# A nanobody against a Bacteroidota Zn-ribbon-containing protein

The target was a Bacteroidota protein annotated as "Zn-ribbon-containing, possibly RNA-binding protein and truncated derivatives".

Target sequence: MKKEHTARRADTYTLKEAISELLNAYKLRGKFNETYLVASWSRIMGTAIANRTGRIYISNRKLFVQITSAPLKNELAMSKSKIIEILNREAREDVLDDVIFI

Starting nanobody: QVQLQESGGGLVQAGGSLRLSCTTSGLTSNIKVLSWFRQAPGEEREFVGAILSADGGTDYADSVKGRFTISRDNAKNTFYLQMNSLKTEDTAVYYCAASTLLFPKRESEYAYWGQGTQVTVSS

Folding the sequences together gives this model.
């Protein structure tokens, strides 16, 4: 009787440990891709846009980008879906749900 | 209708300067990027630089950074390529082009083209 409970606890602990390690690897991989996108913004979007970029970060699968040029910000906002597509392709996975220009 | 026409090409010695002009007509708010390309004999057309319609921001190919400058005069419907410190490898036919995309990366993403102007840099 105790063997079954011990075996289930050991199996459950092993499964929980394995699930936790998978989630950590996925979480680290996702964070790496987010960091890559932020660091790569200038290369991906070009220096004309990068020179008008202030703060940039990812939160809750949204990329927040401060654009210091109002006309450029409006153009970028109108191209949002294309920008998301480009950035997710560069990350080689679906990292972003949205881009917010502030 | 969008139309582009280059001018200002010619023969110049290495180390010299030349300014190309692209006169534009029919530009609409859909035109996001105005660019210069060049094609040397036997080579594929290569990107030289671009200017954004929205705010005049510029971007350049690494091979010309610091030597070439793009500017725009909206009153004259013209944008320019100022080429300084010219090298023999800058010899090419230069084209201006316009795109409705904000991030055109390839020549196939430019819908409108000029006819080209020859630049020859002699040593």
């Amino acid at each position: 009787m105790k063997k079954e409970h011990t075996a289930r606890r050991a199996d459950t602990y092993t499964l929980k440990e394995a699930i936790s390690e998978l989630l950590n690897a996925y979480k680290l991989r996702g964070k790496f891709n987010e960091t890559y996108l932020v660091a790569s913004w200038s290369r991906i979007m070009g220096t004309a846009i990068a020179n008008r970029t202030g703060r940039i970060y990812i939160s809750n699968r949204k990329l927040f980008v401060q654009i210091t040029s109002a006309p450029l910000k409006n153009e970028l906002a109108m191209s949002k879906s294309k920008i998301i597509e480009i950035l997710n392709r560069e990350a080689r996975e679906d990292v972003l749900d949205d881009v917010i220009f502030i | 209708q969008v139309q582009l026409q280059e001018s200002g090409g010619g023969l110049v010695q290495a180390g010299g300067s030349l300014r190309l002009s692209c006169t534009t007509s029919g530009l609409t708010s859909n035109i996001k990027v105005l660019s210069w390309f060049r094609q040397a004999p036997g080579e594929e057309r290569e990107f030289v630089g671009a200017i954004l319609s929205a705010d005049g921001g510029t971007d350049y190919a690494d091979s010309v950074k610091g030597r070439f400058t793009i500017s725009r005069d909206n009153a004259k419907n013209t944008f320019y390529l100022q080429m300084n410190s010219l090298k023999t490898e800058d010899t090419a036919v230069y084209y201006c082009a316009a795109s409705t995309l904000l991030f055109p990366k390839r020549e196939s993403e430019y819908a409108y083209w000029g006819q080209g102007t020859q630049v020859t840099v002699s040593s």

All structures and binding outcomes described here were computed, not measured.

## The loops facing the target's Ala48 and Leu76

The first design changed the nanobody's Asp59 to Gln and Lys105 to Ser (numbered sequentially along the chain). Asp59, in CDR2, had hydrogen-bonded to the target's Thr47, and Lys105, in CDR3, to the backbone of its Ile44. The pair scored above the start and became the running best. Gln59 rested against the target's Ala48, while Ser105 made no lasting contact. Either the new packing or the removal of a positive charge may have helped.

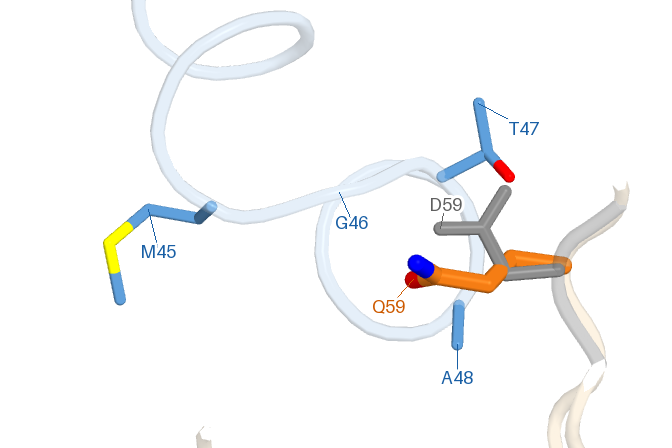
Asp59 to Gln, with the old side chain in gray, the new one in orange and the target's Met45 through Ala48 in blue. Each close-up shows one of several predicted models, with close polar atoms joined by dashes; the text follows the consensus of the predictions, so the two can differ.

Next came Gln59 to Tyr and Leu102 to Phe, replacing residues that lay against the target's Ala48 and its Glu75 and Leu76, respectively. Predicted affinity was far lower than for the running best, and no reliable binding pose emerged. One or both rings may have been too bulky.

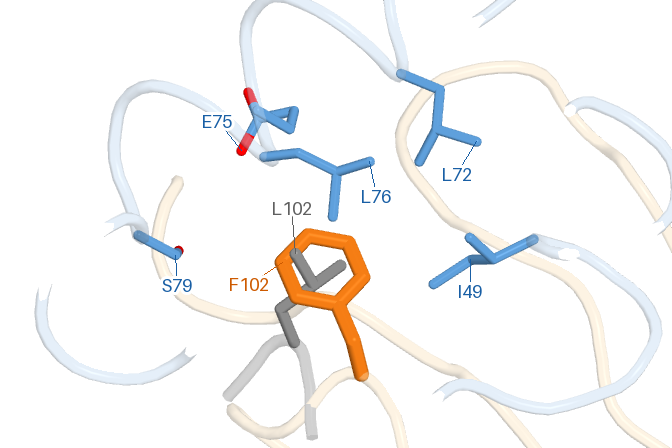
Leu102 to Phe beside the target's Leu72, Glu75 and Leu76.

Leu52 to Ile and Asp55 to Lys both fell in CDR2. Leu52 had touched the target's Ala48, while Asp55 had formed a salt bridge with its Arg52 and a hydrogen bond with its Ser69. This design scored far below the running best and could not be placed with confidence. Repulsion between lysine and arginine was a plausible cause, though the isoleucine could have contributed.

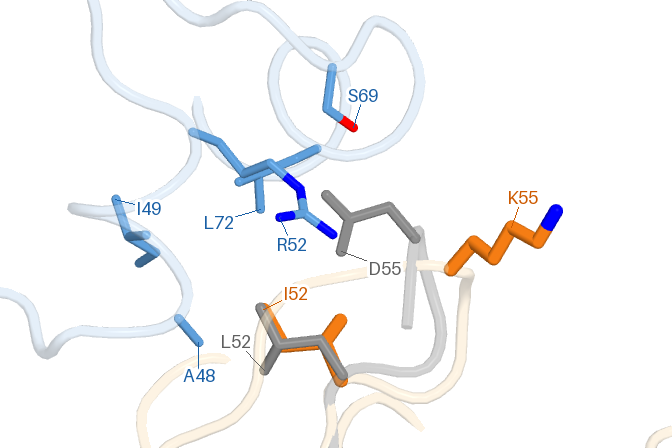
Asp55 to Lys and Leu52 to Ile, overlaid on the earlier pose near the target's Ala48, Arg52 and Ser69.

Asp55 to Asn removed the charge facing the target's Arg52, and Phe103 to Val shrank a side chain that sat among the target's Met45, Ile49, Ile83 and Ile86. Together they gave a much lower predicted affinity and an uncertain pose. Asparagine cannot form a salt bridge, and valine may have been too short to reach the hydrophobic patch.

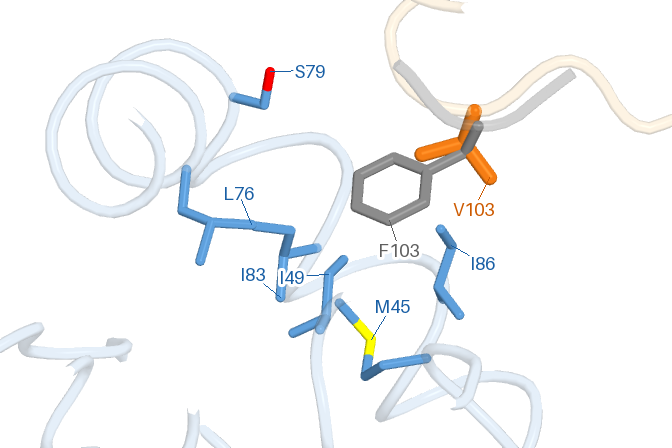
Phe103 to Val, overlaid on the earlier pose among the target's Met45, Ile49, Ile83 and Ile86.

Another design paired Thr58 to Gly with Leu102 to Ile. Thr58 had shared a backbone-to-backbone hydrogen bond with the target's Ala48, and Leu102 had leaned on its Glu75 and Leu76. The result scored far below the running best. Both new residues only grazed the target, and Gln59 lost its packing, although Leu52 reached the target's Leu72. Glycine may have loosened CDR2, while isoleucine, which branches nearer the backbone, may have fitted less well than leucine.

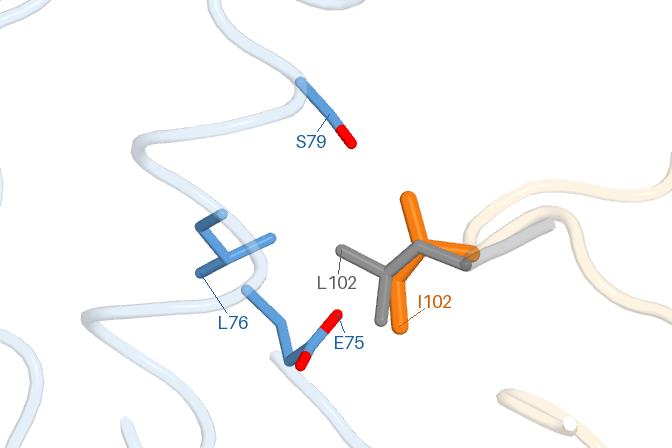
Leu102 to Ile beside the target's Glu75, Leu76 and Ser79.

## CDR3 and the target helix from Lys82 to Arg89

Gly56 to Asp, at a position with no steady contact, came with Phe103 to Leu, at the target's patch of Met45, Ile49, Ile83 and Ile86. Predicted affinity was higher, and both mutations were kept. Asp56 found no partner, and Leu103 held all of those contacts except Ile49. Elsewhere, Gln59 gained a hydrogen bond to the backbone of the target's Ala48, and the nanobody's Glu109 formed a salt bridge with the target's Lys82. Leucine may have let the loops settle differently, but its effect was not isolated.

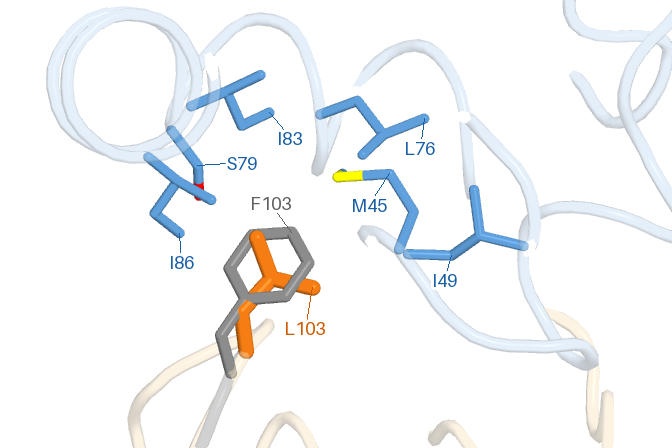
Phe103 to Leu among the target's Met45, Ile49, Ile83 and Ile86.

Ser53 to Thr and Ser105 to Glu replaced two serines that had no steady hold on the target. The design scored above the running best and took its place. Thr53 remained out of contact, but Glu105 lay against the target's Lys82 and Ile86 and formed salt bridges with Lys82 and Arg89. Thr58 also regained its backbone bond to the target's Ala48. An acid between two basic residues was the likeliest source of the gain.

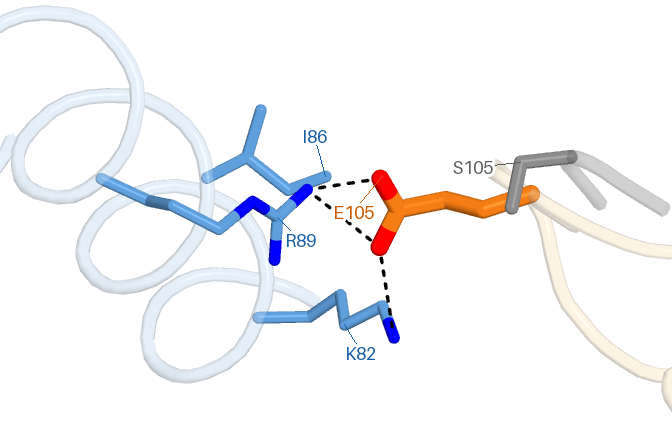
Ser105 to Glu beside the target's Lys82, Ile86 and Arg89.

Gly57 to Tyr was then combined with Glu105 to Trp. Gly57 had only brushed the target's Ala48 and Arg52, whereas Glu105 carried the new salt bridges. Predicted affinity was much lower, with no dependable pose. Tryptophan could not supply the negative charge, and tyrosine may have crowded CDR2.

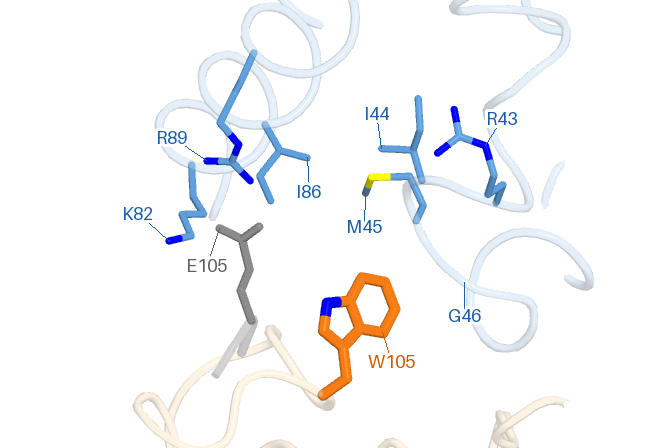
Glu105 to Trp, overlaid on the earlier pose near the target's Lys82, Ile86 and Arg89.

Thr58 to Ile altered the residue bonded to the target's Ala48, and Leu102 to Arg the one resting on its Glu75 and Leu76. This pair scored far below the running best, and its placement was unresolved. Even with an acid nearby, arginine may have been costly to bury against a partly hydrophobic surface.

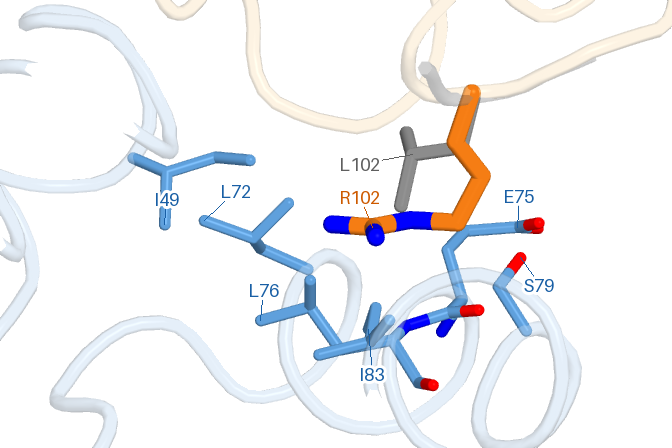
Leu102 to Arg, overlaid on the earlier pose near the target's Leu72, Glu75 and Leu76.

## CDR2 and the target's Gly46 to Arg52

Gln59 to Asp and Glu105 to Lys restored two starting residues. Gln59 had covered the target's Gly46, Thr47 and Ala48, and Glu105 had paired with its Lys82 and Arg89. The reversal left predicted affinity far lower. Asp59 hydrogen-bonded to the backbone of the target's Thr47, but Lys105 made no stable contact. Glu109 lost its salt bridge, and Leu103 slipped off the target's Ile83. The basic patch probably repelled the lysine.

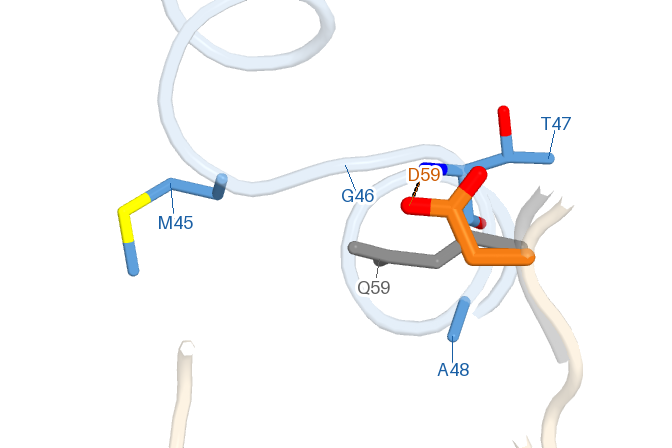
Gln59 to Asp beside the target's Gly46, Thr47 and Ala48.

The same two residues, with the same contacts at stake, were next changed by Gln59 to Phe and Glu105 to Tyr. The design scored far below the running best and yielded no convincing pose. Lost charge pairing at 105 could explain this, as could the added bulk at either site.

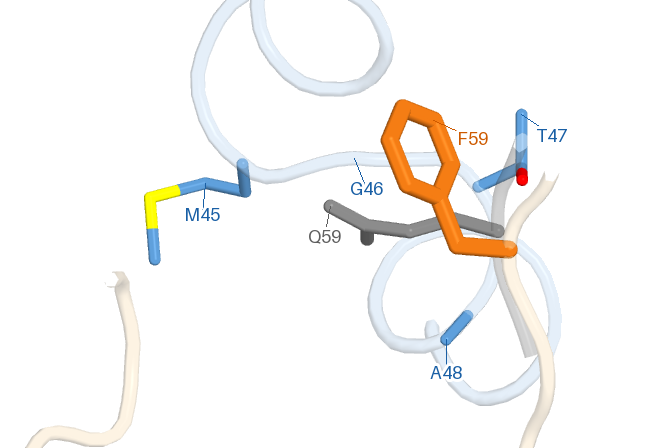
Gln59 to Phe beside the target's Met45 through Ala48.

Asp56 to Gly removed a side chain with no steady partner, while Gln59 to Asp revisited the contact with the target's Gly46 through Ala48. Predicted affinity was about the same, so the running best stayed. Asp59 touched the target's Gly46 and Thr47 and hydrogen-bonded to the latter. Unless the mutations offset each other, neither mattered much, which pointed to positions 103 and 105 as the sources of the first two gains.

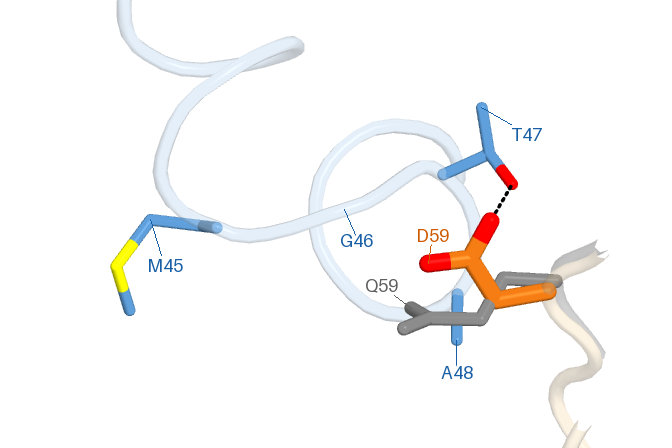
Gln59 to Asp with the target's Met45, Gly46, Thr47 and Ala48.

Ala54 to Val and Asp55 to Val came next. Ala54 had sat against the target's Pro71, and Asp55 had bonded to its Arg52 and Ser69. The two valines scored below the running best. Val54 spread across the target's Pro71, Leu72 and Glu75, and Val55 met Arg52 through packing and a backbone hydrogen bond, while Gln59 let go of the target's Ala48. The added packing apparently did not repay the lost polar contacts.

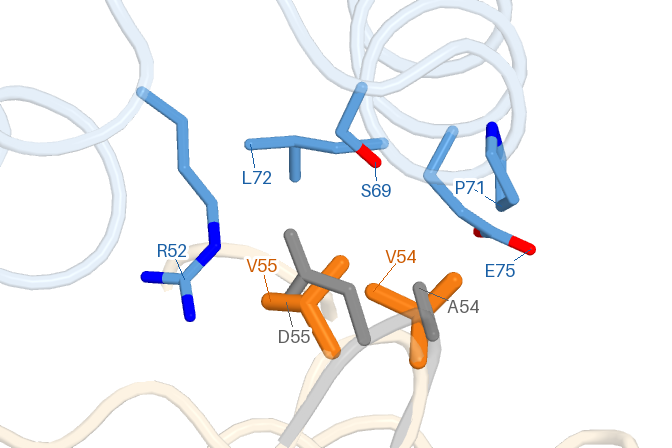
Asp55 to Val and Ala54 to Val near the target's Arg52, Ser69 and Pro71.

## The hydrophobic face of the target's helices

Ala54 to Glu placed a charge at the contact with the target's Pro71, and Leu103 to Tyr enlarged the residue touching its Met45, Ile83 and Ile86. Predicted affinity was far lower, and no trustworthy pose was found. Both mutations brought polar groups to nonpolar surfaces, where shedding water was probably costly.

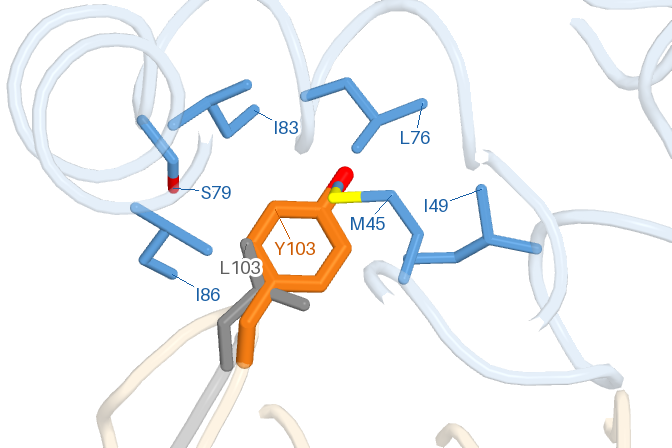
Leu103 to Tyr, overlaid on the earlier pose among the target's Met45, Ile83 and Ile86.

Leu102 to Phe and Leu103 to Met swapped the neighboring leucines, the first from the target's Glu75 and Leu76 and the second from its Met45, Ile83 and Ile86. This design scored far below the running best. Phe102 additionally reached the target's Ile49, Leu72 and Ser79, but Met103 touched only its Ile44 and Ile86. On the nanobody, Ala54 shifted, Thr58 lost its backbone bond and Lys32 stopped packing against the target's Glu75. The ring may have gained its contacts by displacing the surrounding loops.

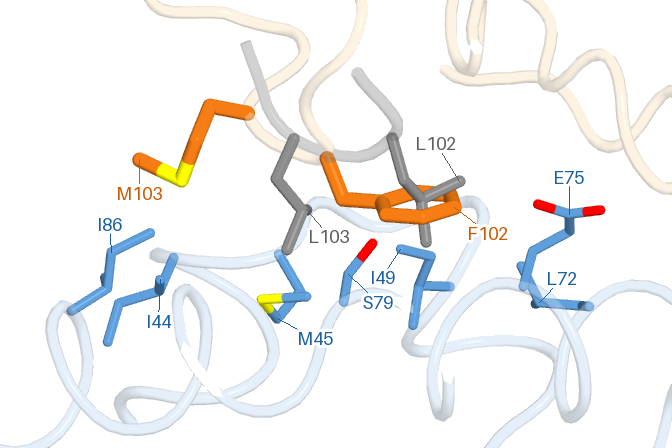
Leu102 to Phe and Leu103 to Met near the target's Ile44, Met45, Leu72, Glu75 and Ile86.

Leu102 to Phe was also tried with Gln59 to Asp, altering the contacts with the target's Glu75 and Leu76 and its Gly46 through Ala48. Predicted affinity came out much lower. Asp59 kept that packing and bonded to the target's Thr47, and Phe102 again spread widely, but Thr58 lost its backbone bond and Leu103 left the target's Met45 and Ile83. Since Asp59 had been tolerated earlier, phenylalanine was the likelier cause.

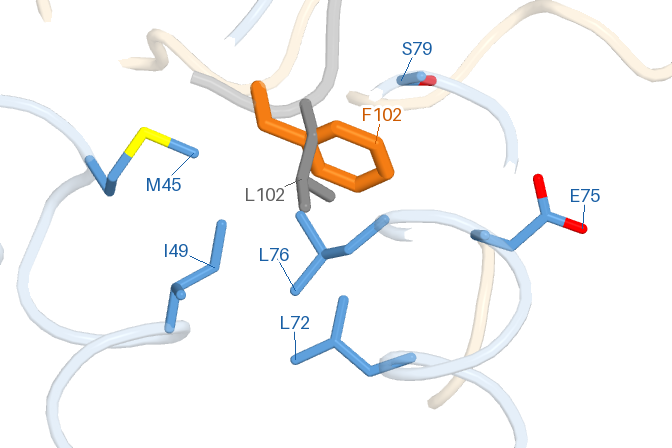
Leu102 to Phe near the target's Ile49, Leu72 and Leu76, with the old nanobody overlaid on the new pose.

Leu52 to Phe and Leu102 to Tyr put rings where leucines had met the target's Ala48 and its Glu75 and Leu76. The combination scored far below the running best, without a well-defined pose. Crowding was a reasonable guess at either site.

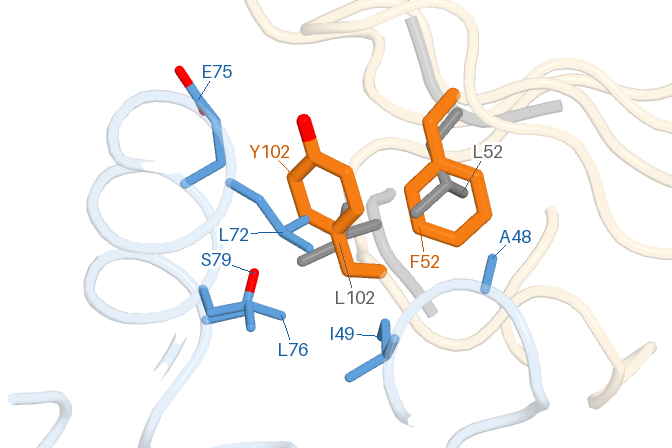
Leu102 to Tyr and Leu52 to Phe near the target's Ala48, Leu72, Glu75 and Leu76.

Thr58 to Ser trimmed the residue bonded to the target's Ala48, and Leu103 to Tyr changed the one facing its Met45, Ile83 and Ile86. Predicted affinity was far lower than for the running best. Ser58 made only glancing contact, and Tyr103 kept the target's Met45 and Ile86 but missed Ile83. Phenylalanine had been accommodated here in earlier designs, so tyrosine's hydroxyl was a suspect, along with the lost backbone bond.

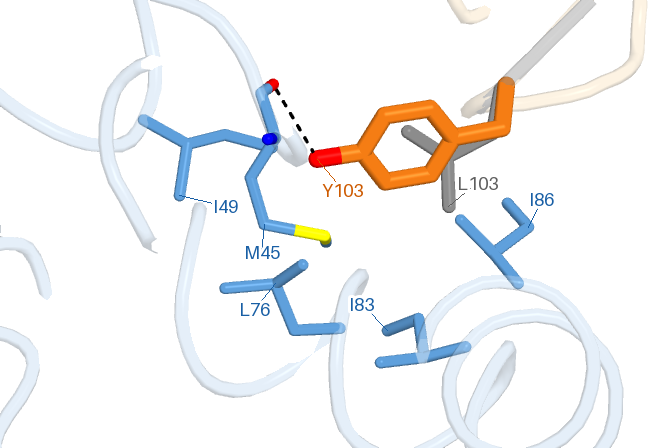
Leu103 to Tyr near the target's Met45, Ile83 and Ile86, with the old nanobody overlaid on the new pose.

Leu52 to Met and Ala54 to Asp changed the side chains lying on the target's Ala48 and Pro71. The design scored far below the running best, and its binding mode was uncertain. No contacts were available to explain this, though a charge against proline may have been unfavorable.

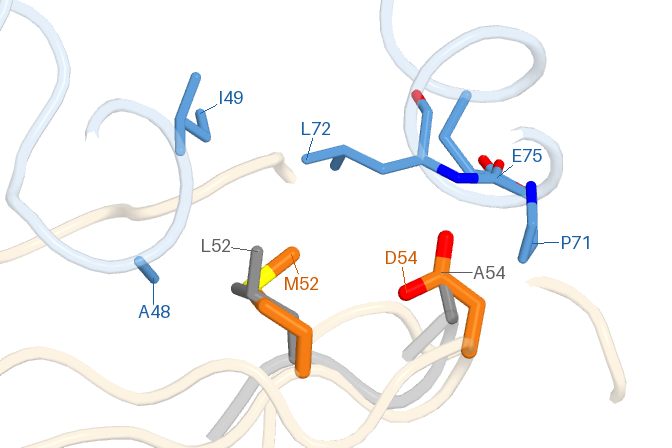
Leu52 to Met and Ala54 to Asp, overlaid on the earlier pose near the target's Ala48 and Pro71.

## The whole interface

The best design overall carried Ser53 to Thr, Gly56 to Asp, Asp59 to Gln, Phe103 to Leu and Lys105 to Glu. It scored far above the start, with a confidently predicted interface.

Final nanobody: QVQLQESGGGLVQAGGSLRLSCTTSGLTSNIKVLSWFRQAPGEEREFVGAILTADDGTQYADSVKGRFTISRDNAKNTFYLQMNSLKTEDTAVYYCAASTLLLPERESEYAYWGQGTQVTVSS

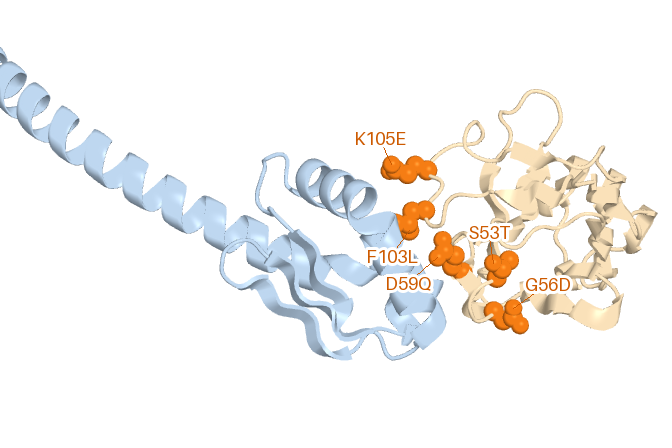
The final complex, with the target in pale blue, the nanobody in pale orange and the side chains that differ from the start as orange spheres.

In CDR3, the predictions favored two leucines followed by acids. Leu102 rested on the target's Glu75 and Leu76, and Leu103 on its Met45, Ile83 and Ile86. Glu105 paired with the target's Lys82 and Arg89, with Glu109 also reaching that lysine. From CDR1, Lys32 supplied a positive charge for the target's Glu75.

In CDR2, they favored Asp55 facing the target's Arg52 and Ser69, nonpolar Leu52 and small Ala54 against its Ala48 and Pro71, and Thr58 with its backbone bonded to the target's Ala48. Position 59 appeared to accept either glutamine or aspartate, while 53 and 56 made no steady contact.

Because mutations came in pairs, the warnings are inferences. The predictions went against any tested replacement of the nanobody's Leu102, against valine, methionine or tyrosine at 103, against rings at 59 or acids at 54, and against giving up the negative charge at 55 or 105. Overall, they favored matched charges and moderately sized hydrophobic side chains over larger ones, even when those touched more of the target.